# Nanobody variants against an Actinomycetota TIGR02453 family protein

Target, a TIGR02453 family protein: MTRVAAPAKIGTMTFTGFPDAAFEFYEGLEADNSKAYWQDHKAIYETAVKGPLTALLDELEPEFGQAKVFRPHRDVRFSADKSPYKTQQGAFLGTVVGVAGHYLAVDANGLLAGGGFRAHGTDQTKRMRAAVDSPAGAELERLVIDLRAAGFEIAGEQVATTPRGFAKDHPRIELLRHKELMALKRFGAPAWVSTTRARSEVEKAWRALGPINAWFAEHVGPSTQIGRPRR

Starting nanobody (VHH): DVQLVESGGGLVQPGGSLRLSCAASGFTFSLYDMGWFRQAPGKEREFIGSIRSSNGKTFYAVSEKGRFTISRDNSKNTLYLQMNSLRPEDTAVYYCAAILDLDGWRIKYWGQGTLVTVSS

Here is the predicted structure of the unmutated complex.
């Protein structure tokens, strides 16, 4: 069997799955989150984590948008936890630019796929709440129910109390408390994660997020604010 | 729906001990870091400490070193705070929080709080 080389990008690889070494790397990092651990295991990170992730993202970008691979370092300047490295390798595909998209991460527990609305300004949260308080809110409620039934955890930053301007007994009060909304599906590390099936399972999960991302595109849209603090 | 419900607060004499619990539901508890905070009357909410989801490693504010112990039981979806050698200045509403940071997708849930009063 002979395969013609893929065009163009230096470092482009065919995705064949995440090896066990990827998850073992993060198990070790969690036990010893230090610069010394990272330096001693950097080759494993590059070949078992970043390489396979980059290959997968190159294959997914045509459908889901341009990928950004996040930096592995934590900002620890004002944290009691001084661990220098994140315990996951994440990537975000900006499917609806400035509003919503898809997320993928690898950590000690395996593979995680998600997506949804990420607030960049308070104007977006206000528009989301206005839409939740309208007939469109019933549609969002159904989409959330469907995602939970499909095994997604619904998450995102919430205010502790009733947002200003809404009734305590509003039928969708729990959605109104959200500042942003994401859905997460955790696959763990089943045997298929180290095969090409990992791609198809991620694709399936991300396609299930299509309707909710479309809802945010229609009713929220990108922020028109610069640097405004979130409340 | 996400809920964090603290319990175990009450009136205790100086020098006494108290154990707070935080019961969690509506999210995958074992994947979230957990923390304890408190807010005394007229003061800002203050970090006490936290416990990592993956390995149970704990981190404490410098001021609370040695008196307070955080633990978690993932099988019961419960976070604990053991408080010893209590002082009147420990009087506050105590809150638990669940925290997950996915590359800037910060997820943070708050409990409703439980009142601890340390008084003669």
């Amino acid at each position: 069997m002979t395969r013609v080389a893929a065009p163009a990008k230096i470092g482009t690889m065919t995705f064949t799955g995440f090896p066990d070494a990827a998850f073992e790397f993060y198990e070790g990092l969690e036990a010893d989150n230090s610069k010394a651990y990272w330096q001693d295991h950097k080759a494993i990170y590059e070949t078992a984590v970043k390489g396979p992730l980059t290959a997968l993202l190159d294959e997914l970008e045509p459908e889901f948008g341009q990928a950004k691979v996040f930096r592995p370092h934590r900002d620890v300047r004002f944290s009691a936890d001084k661990s220098p490295y994140k315990t996951q390798q994440g990537a975000f595909l900006g499917t609806v630019v400035g509003v919503a998209g898809h997320y993928l991460a690898v950590d000690a527990n395996g593979l995680l796929a998600g997506g949804g609305f990420r607030a960049h300004g308070t104007d977006q949260t206000k528009r989301m709440r206005a839409a939740v308080d309208s007939p469109a809110g019933a549609e969002l409620e159904r989409l959330v129910i469907d995602l939970r039934a499909a095994g997604f955890e619904i998450a995102g930053e919430q205010v502790a109390t009733t947002p200003r301007g809404f009734a305590k007994d509003h039928p969708r009060i729990e959605l109104l408390r959200h500042k942003e909304l994401m859905a997460l599906k955790r696959f763990g590390a089943p045997a298929w994660v180290s095969t090409t099936r990992a791609r198809s399972e991620v694709e399936k999960a991300w396609r299930a997020l299509g309707p909710i991302n479309a809802w945010f595109a229609e009713h929220v849209g990108p922020s028109t604010q610069i640097g405004r603090p979130r409340r | 729906d996400v809920q964090l419900v603290e319990s175990g607060g009450g009136l205790v004499q100086p020098g006494g001990s108290l154990r707070l619990s935080c019961a969690a539901s509506g999210f995958t508890f074992s994947l979230y870091d957990m923390g304890w905070f408190r807010q005394a009357p007229g003061k800002e909410r203050e970090f006490i400490g936290s416990i990592r989801s993956s390995n149970g490693k704990t981190f404490y504010a410098v001021s609370e070193k040695g008196r307070f112990t955080i633990s978690r039981d993932n099988s019961k979806n419960t976070l604990y705070l053991q408080m010893n050698s209590l002082r009147p200045e420990d009087t506050a509403v105590y809150y638990c929080a669940a925290i997950l940071d996915l590359d800037g997708w910060r997820i943070k849930y708050w409990g409703q709080g439980t009142l601890v009063t340390v008084s003669s």

Numbering is sequential along each chain and does not follow an antibody scheme. The site centres on target strands bearing the hydrophobic residues F92, Y103, L112, M182 and L184. Around them lie polar groups, including K86, Q88, R118 and E157 in loops. The binder's CDR3 covers this region, CDR1 meets the target's strand residues E153 and R186, and CDR2 reaches target E30 in a helix and D81 in a loop.

Nothing here is measured in a lab: the structures are predictions, and each effect is judged from the computed interface.

## Y32R/D103N/G104R

Y32R/D103N/G104R is predicted to bind far more weakly than the starting design, which is the current lead. In the lead, Y32 in CDR1 hydrogen-bonds to target E153. D103 in CDR3 forms a salt bridge with target K86 and hydrogen bonds with target Q88 and Y103, while its neighbour G104 only grazes target R118.

The variant cannot be placed reliably, so its contacts are unknown. Removing a negative charge and adding a positive one near target K86 and R118 is plausibly unfavourable, but the three effects cannot be separated.

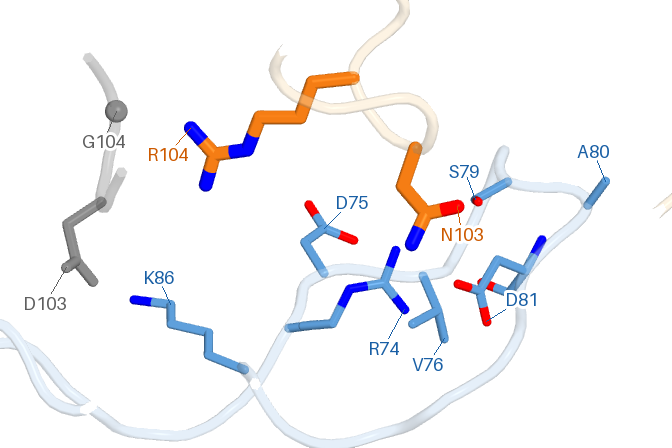
D103N and G104R are laid onto the lead's pose near target R74, D81 and K86, with old side chains gray, new ones orange and target residues blue. Dashes in these pictures mark polar contacts in a single prediction; a bond that most other predictions lack is treated as absent in the text.

## L31D/R106K

With L31D/R106K, predicted affinity is much lower. The lead's L31 in CDR1 rests against target R186, and its R106 in CDR3 pairs with target E157. Aspartate and lysine could each complement those charges, yet no dependable pose emerges, and the contacts do not explain the loss.

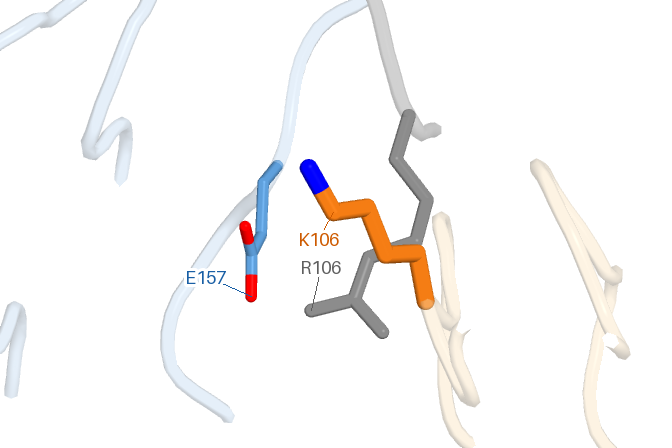
R106K is overlaid on the lead's pose beside target E157.

## S54V/W105F

The modelled interface improves with S54V/W105F, which becomes the current lead. In CDR2, valine gives up serine's hydrogen bond to target E30 but still lies against that residue and also reaches target A108. Nearby, binder R52 moves its salt bridge from target D81 to E30 and gains a hydrogen bond to target T87.

In CDR3, the smaller ring of F105 keeps target R118 and M182 but trades F92, G115 and G116 for G156 and E180. Binder L102 loses target L112, and binder I107 loses target M182. The CDR2 gains may outweigh this lost packing, though neither substitution is tested alone.

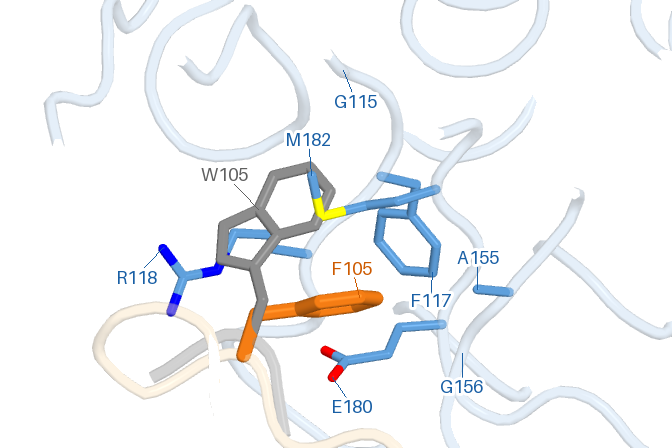
W105F is shown among target R118, G156, E180 and M182.

## L31Y/I99M/F105W

L31Y/I99M/F105W is predicted to strengthen binding, and all three substitutions are carried forward. Y31 keeps the contact with target R186 and extends to target N109. The restored W105 again covers target F92, G115 and G116, where the glycines plausibly leave room for a broad ring. Binder L102 and I107 recover their lost packing, and M99 in CDR3 makes no consistent target contact.

The current lead now differs from the start by L31Y/S54V/I99M, so its advantage over the start belongs to that set.

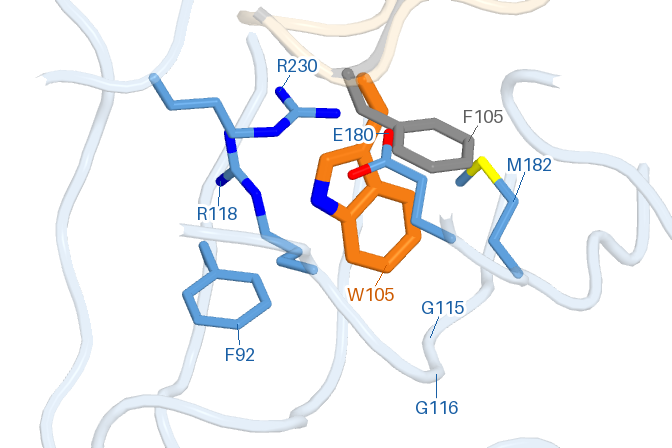
F105W is shown with target F92, G115, G116, R118 and M182.

## Y32M/G104P

The modelled interface deteriorates sharply with Y32M/G104P, and no pose is trustworthy. Methionine lacks the ring and hydroxyl of the lead's Y32, which both touches and hydrogen-bonds to target E153. Binder G104 only brushes target R118 and R230, so any cost from proline may come from constraining the CDR3 backbone.

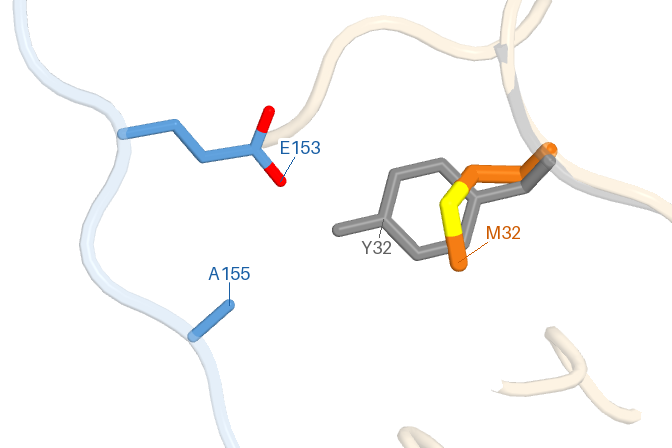
Y32M is superimposed on the lead's pose near target E153 and A155.

## Y32W/W105L

Y32W/W105L is predicted to weaken binding greatly. W32 still hydrogen-bonds to target E153 but loses tyrosine's packing there. L105 touches only target E180, leaving the surface that tryptophan covers. The pose shifts, with binder L102 and I107 coming away from target L112 and M182, respectively. Reduced hydrophobic contact across CDR3 is a likely contributor, although either substitution could cause the shift.

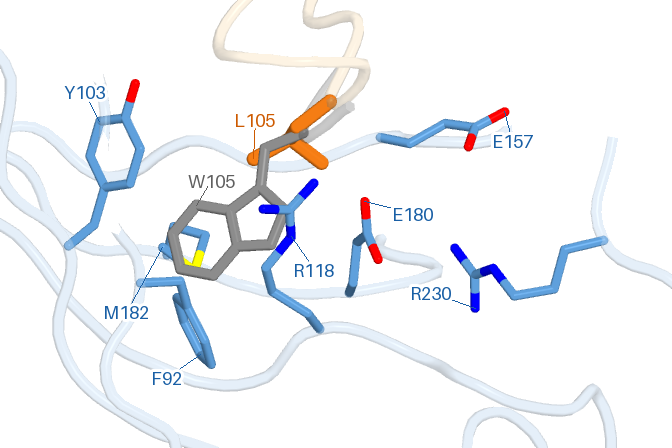
W105L is shown with target F92, R118, E180 and M182.

## F27I/W105Q

Predicted affinity is lower for F27I/W105Q. Position 27 in CDR1 only skims target E153 with either side chain. Q105 replaces tryptophan's broad packing with hydrogen bonds to target R118 and E180, and binder L102 loses target L112.

Elsewhere, binder D1 gains a salt bridge to target R148, and the backbones of binder T28 and D101 bond to target E153 and Q88, respectively. These polar additions apparently do not repay the lost packing.

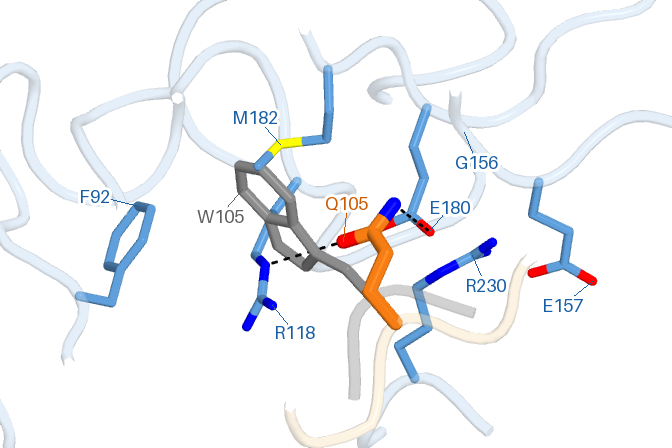
W105Q is shown near target F92, R118, E180 and M182.

## Y32V/D103V/R106Q

Y32V/D103V/R106Q is predicted to bind much more weakly, and its placement is uncertain. Valine side chains can reproduce neither the hydrogen bond from binder Y32 to target E153 nor the network from binder D103 to target K86, Q88 and Y103. In the current lead, R106 bonds to target E157 backbone to backbone. Glutamine could in principle do the same, so its part is less clear.

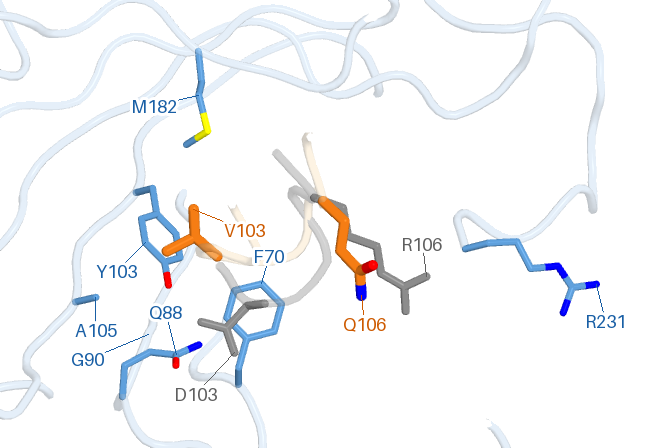
D103V and R106Q are laid onto the lead's pose with target F70, Q88, Y103 and R231.

## V54G/I107V

For V54G/I107V, predicted affinity is far lower, with no reliable pose. Glycine removes the side chain that meets target E30 and A108. Valine shortens the CDR3 residue lying along target A155, G156 and M182. Trimming contact in two loops at once may account for the size of the loss.

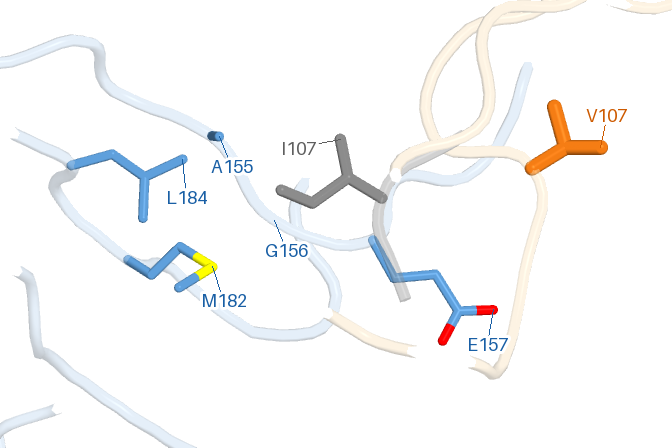
I107V is overlaid on the lead's pose beside target A155, G156 and M182.

## W105N/R106N

W105N/R106N is predicted to weaken binding severely, and the complex has no well-defined arrangement. Asparagine is too small to span target F92, R118 and M182 as binder W105 does. Replacing the adjacent R106 may also disturb the backbone bond to target E157, but that is conjecture without a pose.

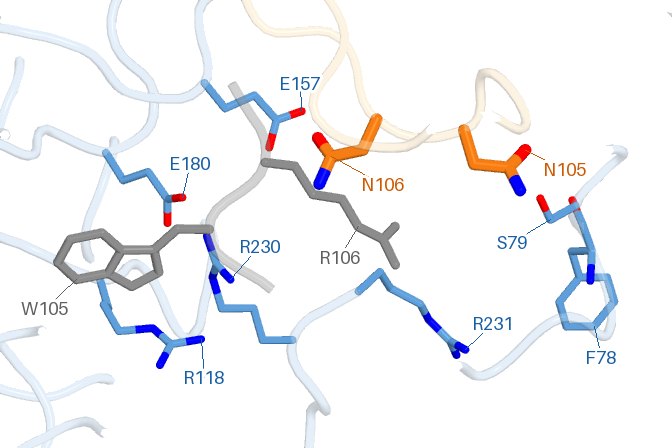
W105N and R106N are placed on the lead's pose near target R118, E157 and E180.

## T28K/D101L/D103L

With T28K/D101L/D103L, the modelled interface deteriorates greatly and the binder cannot be positioned with confidence. In the lead, T28 in CDR1 and D101 in CDR3 have only marginal contact with target E153 and Q88, respectively. D103L is therefore the likeliest cause, though it is not isolated: leucine resembles aspartate in shape but cannot pair with target K86 or accept side-chain hydrogen bonds.

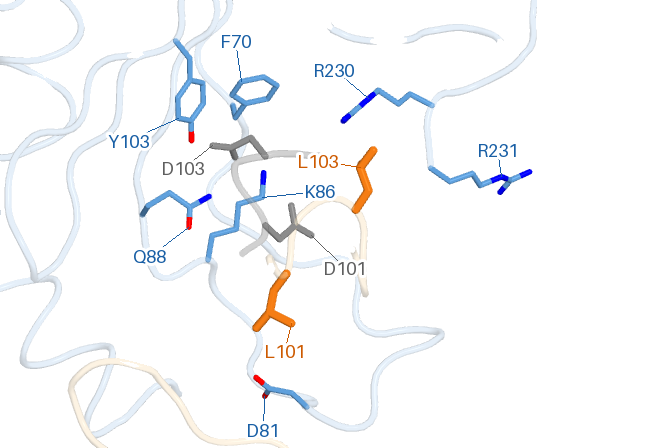
D103L and D101L are superimposed on the lead's pose with target F70, K86, Q88 and Y103.

## N55K/G104E/W105D

Predicted affinity is about the same with N55K/G104E/W105D, so the current lead stays. K55 in CDR2 loses asparagine's hydrogen bond to the backbone of target E30 and hardly reaches target E27. E104 adds salt bridges to target K68 and K86, contact with F70 and a backbone hydrogen bond to R230. D105 forms a salt bridge with target R118.

In exchange, most of tryptophan's packing disappears and binder L102 leaves target L112 and L184. Charge pairing with this basic edge of the site seems to offset the hydrophobic losses.

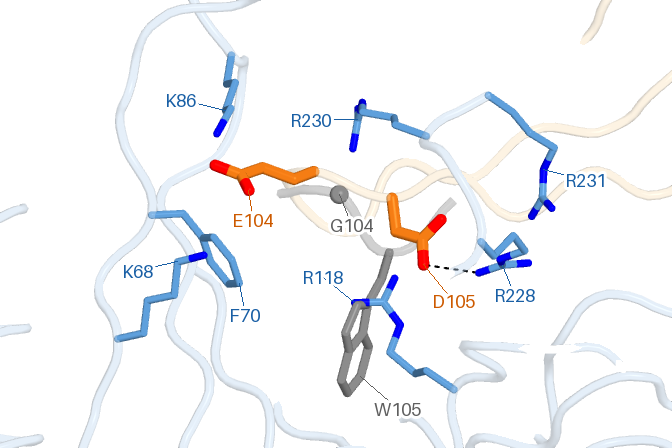
W105D and G104E are shown near target K68, F70, K86 and R118, with the old binder laid onto the new pose.

## W105T/R106K/I107N

W105T/R106K/I107N leaves predicted binding essentially unchanged and is not carried forward. T105 covers less than tryptophan but hydrogen-bonds to target R118 and still touches M182. K106 makes backbone bonds with target G156 and E157. N107 stays against target A155 and adds hydrogen bonds to Q158 and the I154 backbone. Binder L102 loses target L184 and gains Q88.

The added bonds may compensate for the missing ring. Because R106K is tolerated here, L31D becomes the stronger suspect in L31D/R106K, although the backgrounds differ.

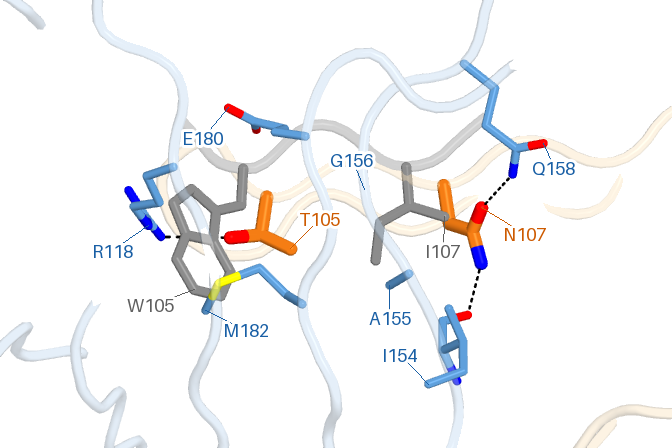
W105T and I107N are shown with target R118, I154, A155, Q158 and M182.

## F59T/D103I/I107V

F59T/D103I/I107V is predicted to bind far more weakly and yields no credible pose. Threonine removes the CDR2 ring that rests on target D81, isoleucine removes the carboxylate facing target K86, and valine trims the side chain beside target M182. The result fits a need for binder D103, but I107V also appears in an earlier large loss and may share responsibility.

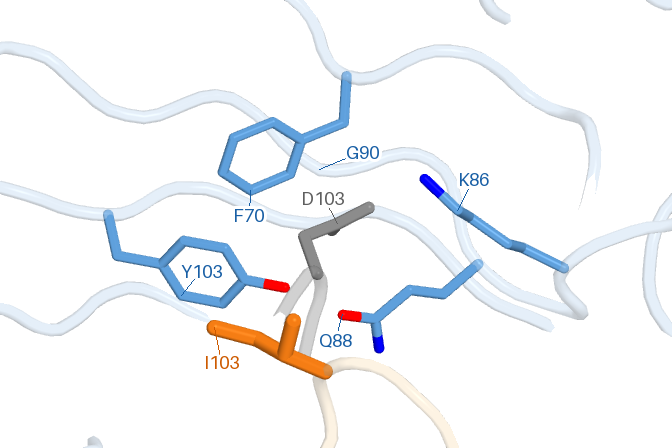
D103I is shown among target F70, K86, Q88, G90 and Y103.

## R52Y/N55V

Predicted affinity is much lower with R52Y/N55V, and the binding geometry is unresolved. The lead's R52 forms a salt bridge with target E30 and a hydrogen bond with T87, while its N55 bonds to the target E30 backbone. That last bond is lost without net cost in N55K/G104E/W105D, which points tentatively to the missing arginine. A poor fit for valine remains possible.

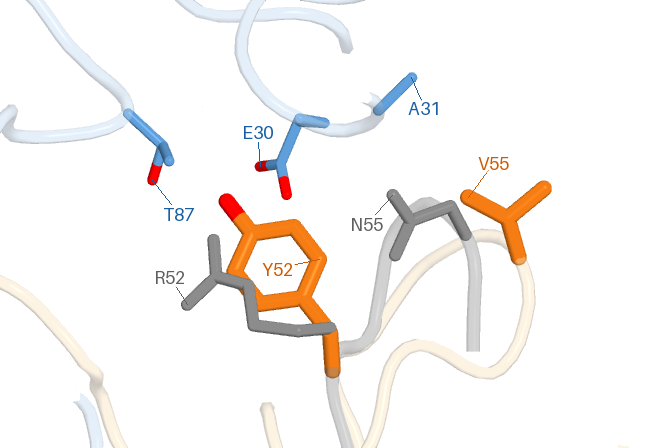
R52Y and N55V are laid onto the lead's pose beside target E30, A31 and T87.

## N55G/I107Q

N55G/I107Q is predicted to bind more tightly and becomes the current lead. G55 gives up the bond to target E30 and has no persistent target contact. Q107 exchanges isoleucine's packing for a hydrogen bond to the backbone of target G156.

An amide plausibly suits the accessible backbone of this target segment, as binder N107 also suggests. Glycine might instead help by easing the CDR2 turn, so neither substitution can take sole credit.

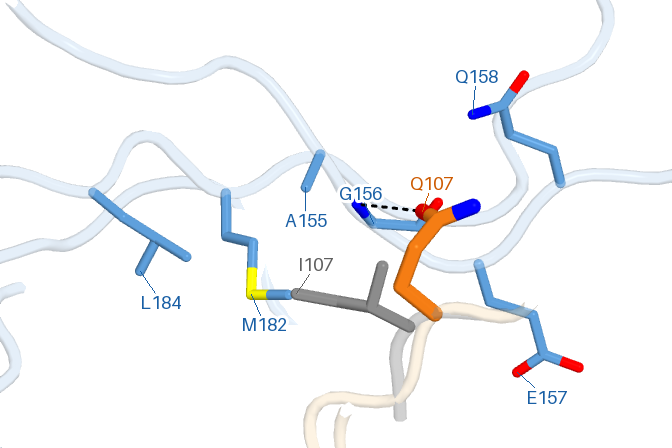
I107Q is shown alongside target A155, G156, E157 and Q158.

## L102R/Q107H

The modelled interface deteriorates with L102R/Q107H, and the current lead is kept. Its L102 in CDR3 sits against target Y103, L112 and L184. Arginine keeps target Y103, touches Q88 and forms a salt bridge with D107, but it loses both leucines and brings a positive charge close to target R186. Binder H107 retains the bond to target G156 and adds contact with A155, so L102R is the more probable cause.

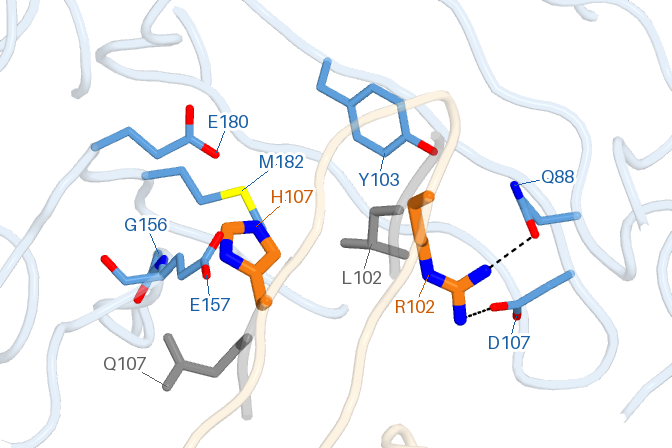
L102R and Q107H are shown with target Q88, Y103, D107 and G156.

## L31Y/S54V/N55G/I99M/I107Q and what the target wants

The best design overall carries L31Y/S54V/N55G/I99M/I107Q: DVQLVESGGGLVQPGGSLRLSCAASGFTFSYYDMGWFRQAPGKEREFIGSIRSVGGKTFYAVSEKGRFTISRDNSKNTLYLQMNSLRPEDTAVYYCAAMLDLDGWRQKYWGQGTLVTVSS

Its predicted affinity is far higher than that of the start, and its interface is modelled with moderate confidence.

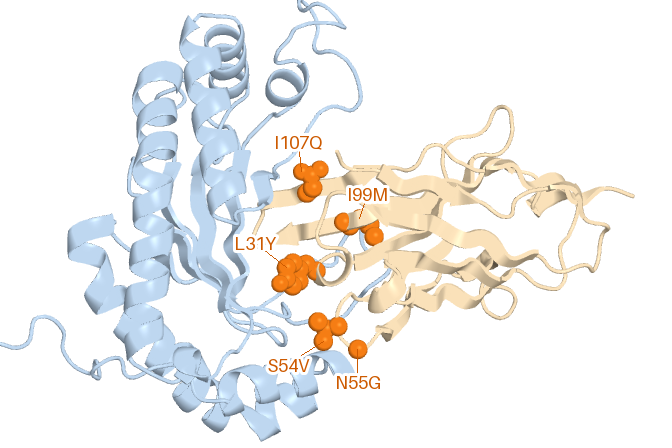
The whole final complex is shown with the target pale blue, the binder pale orange and the side chains that differ from the start as orange spheres.

Every variant combines substitutions, so preferences at single positions are inferences. In CDR3, the predictions favour a hydrophobic L102 against target Y103, L112 and L184, next to an acidic D103 engaging target K86, Q88 and Y103. Binder W105 gives the broadest cover of the surface around target F92 and M182. Phenylalanine is workable there, while aspartate and threonine break even alongside new polar contacts from their neighbours. At binder position 107, an amide that reaches the target backbone is a good fit.

In the other loops, the predictions favour Y32 on target E153, Y31 against target R186, and R52 with V54 around target E30. Binder position 55 needs no direct contact.

The changes to avoid are those that accompany lower predicted affinity: replacing binder Y32, D103 or R52, putting arginine at 102, putting arginine or proline at 104, and shrinking side chains at 54, 105 or 107 without enough new contact in return.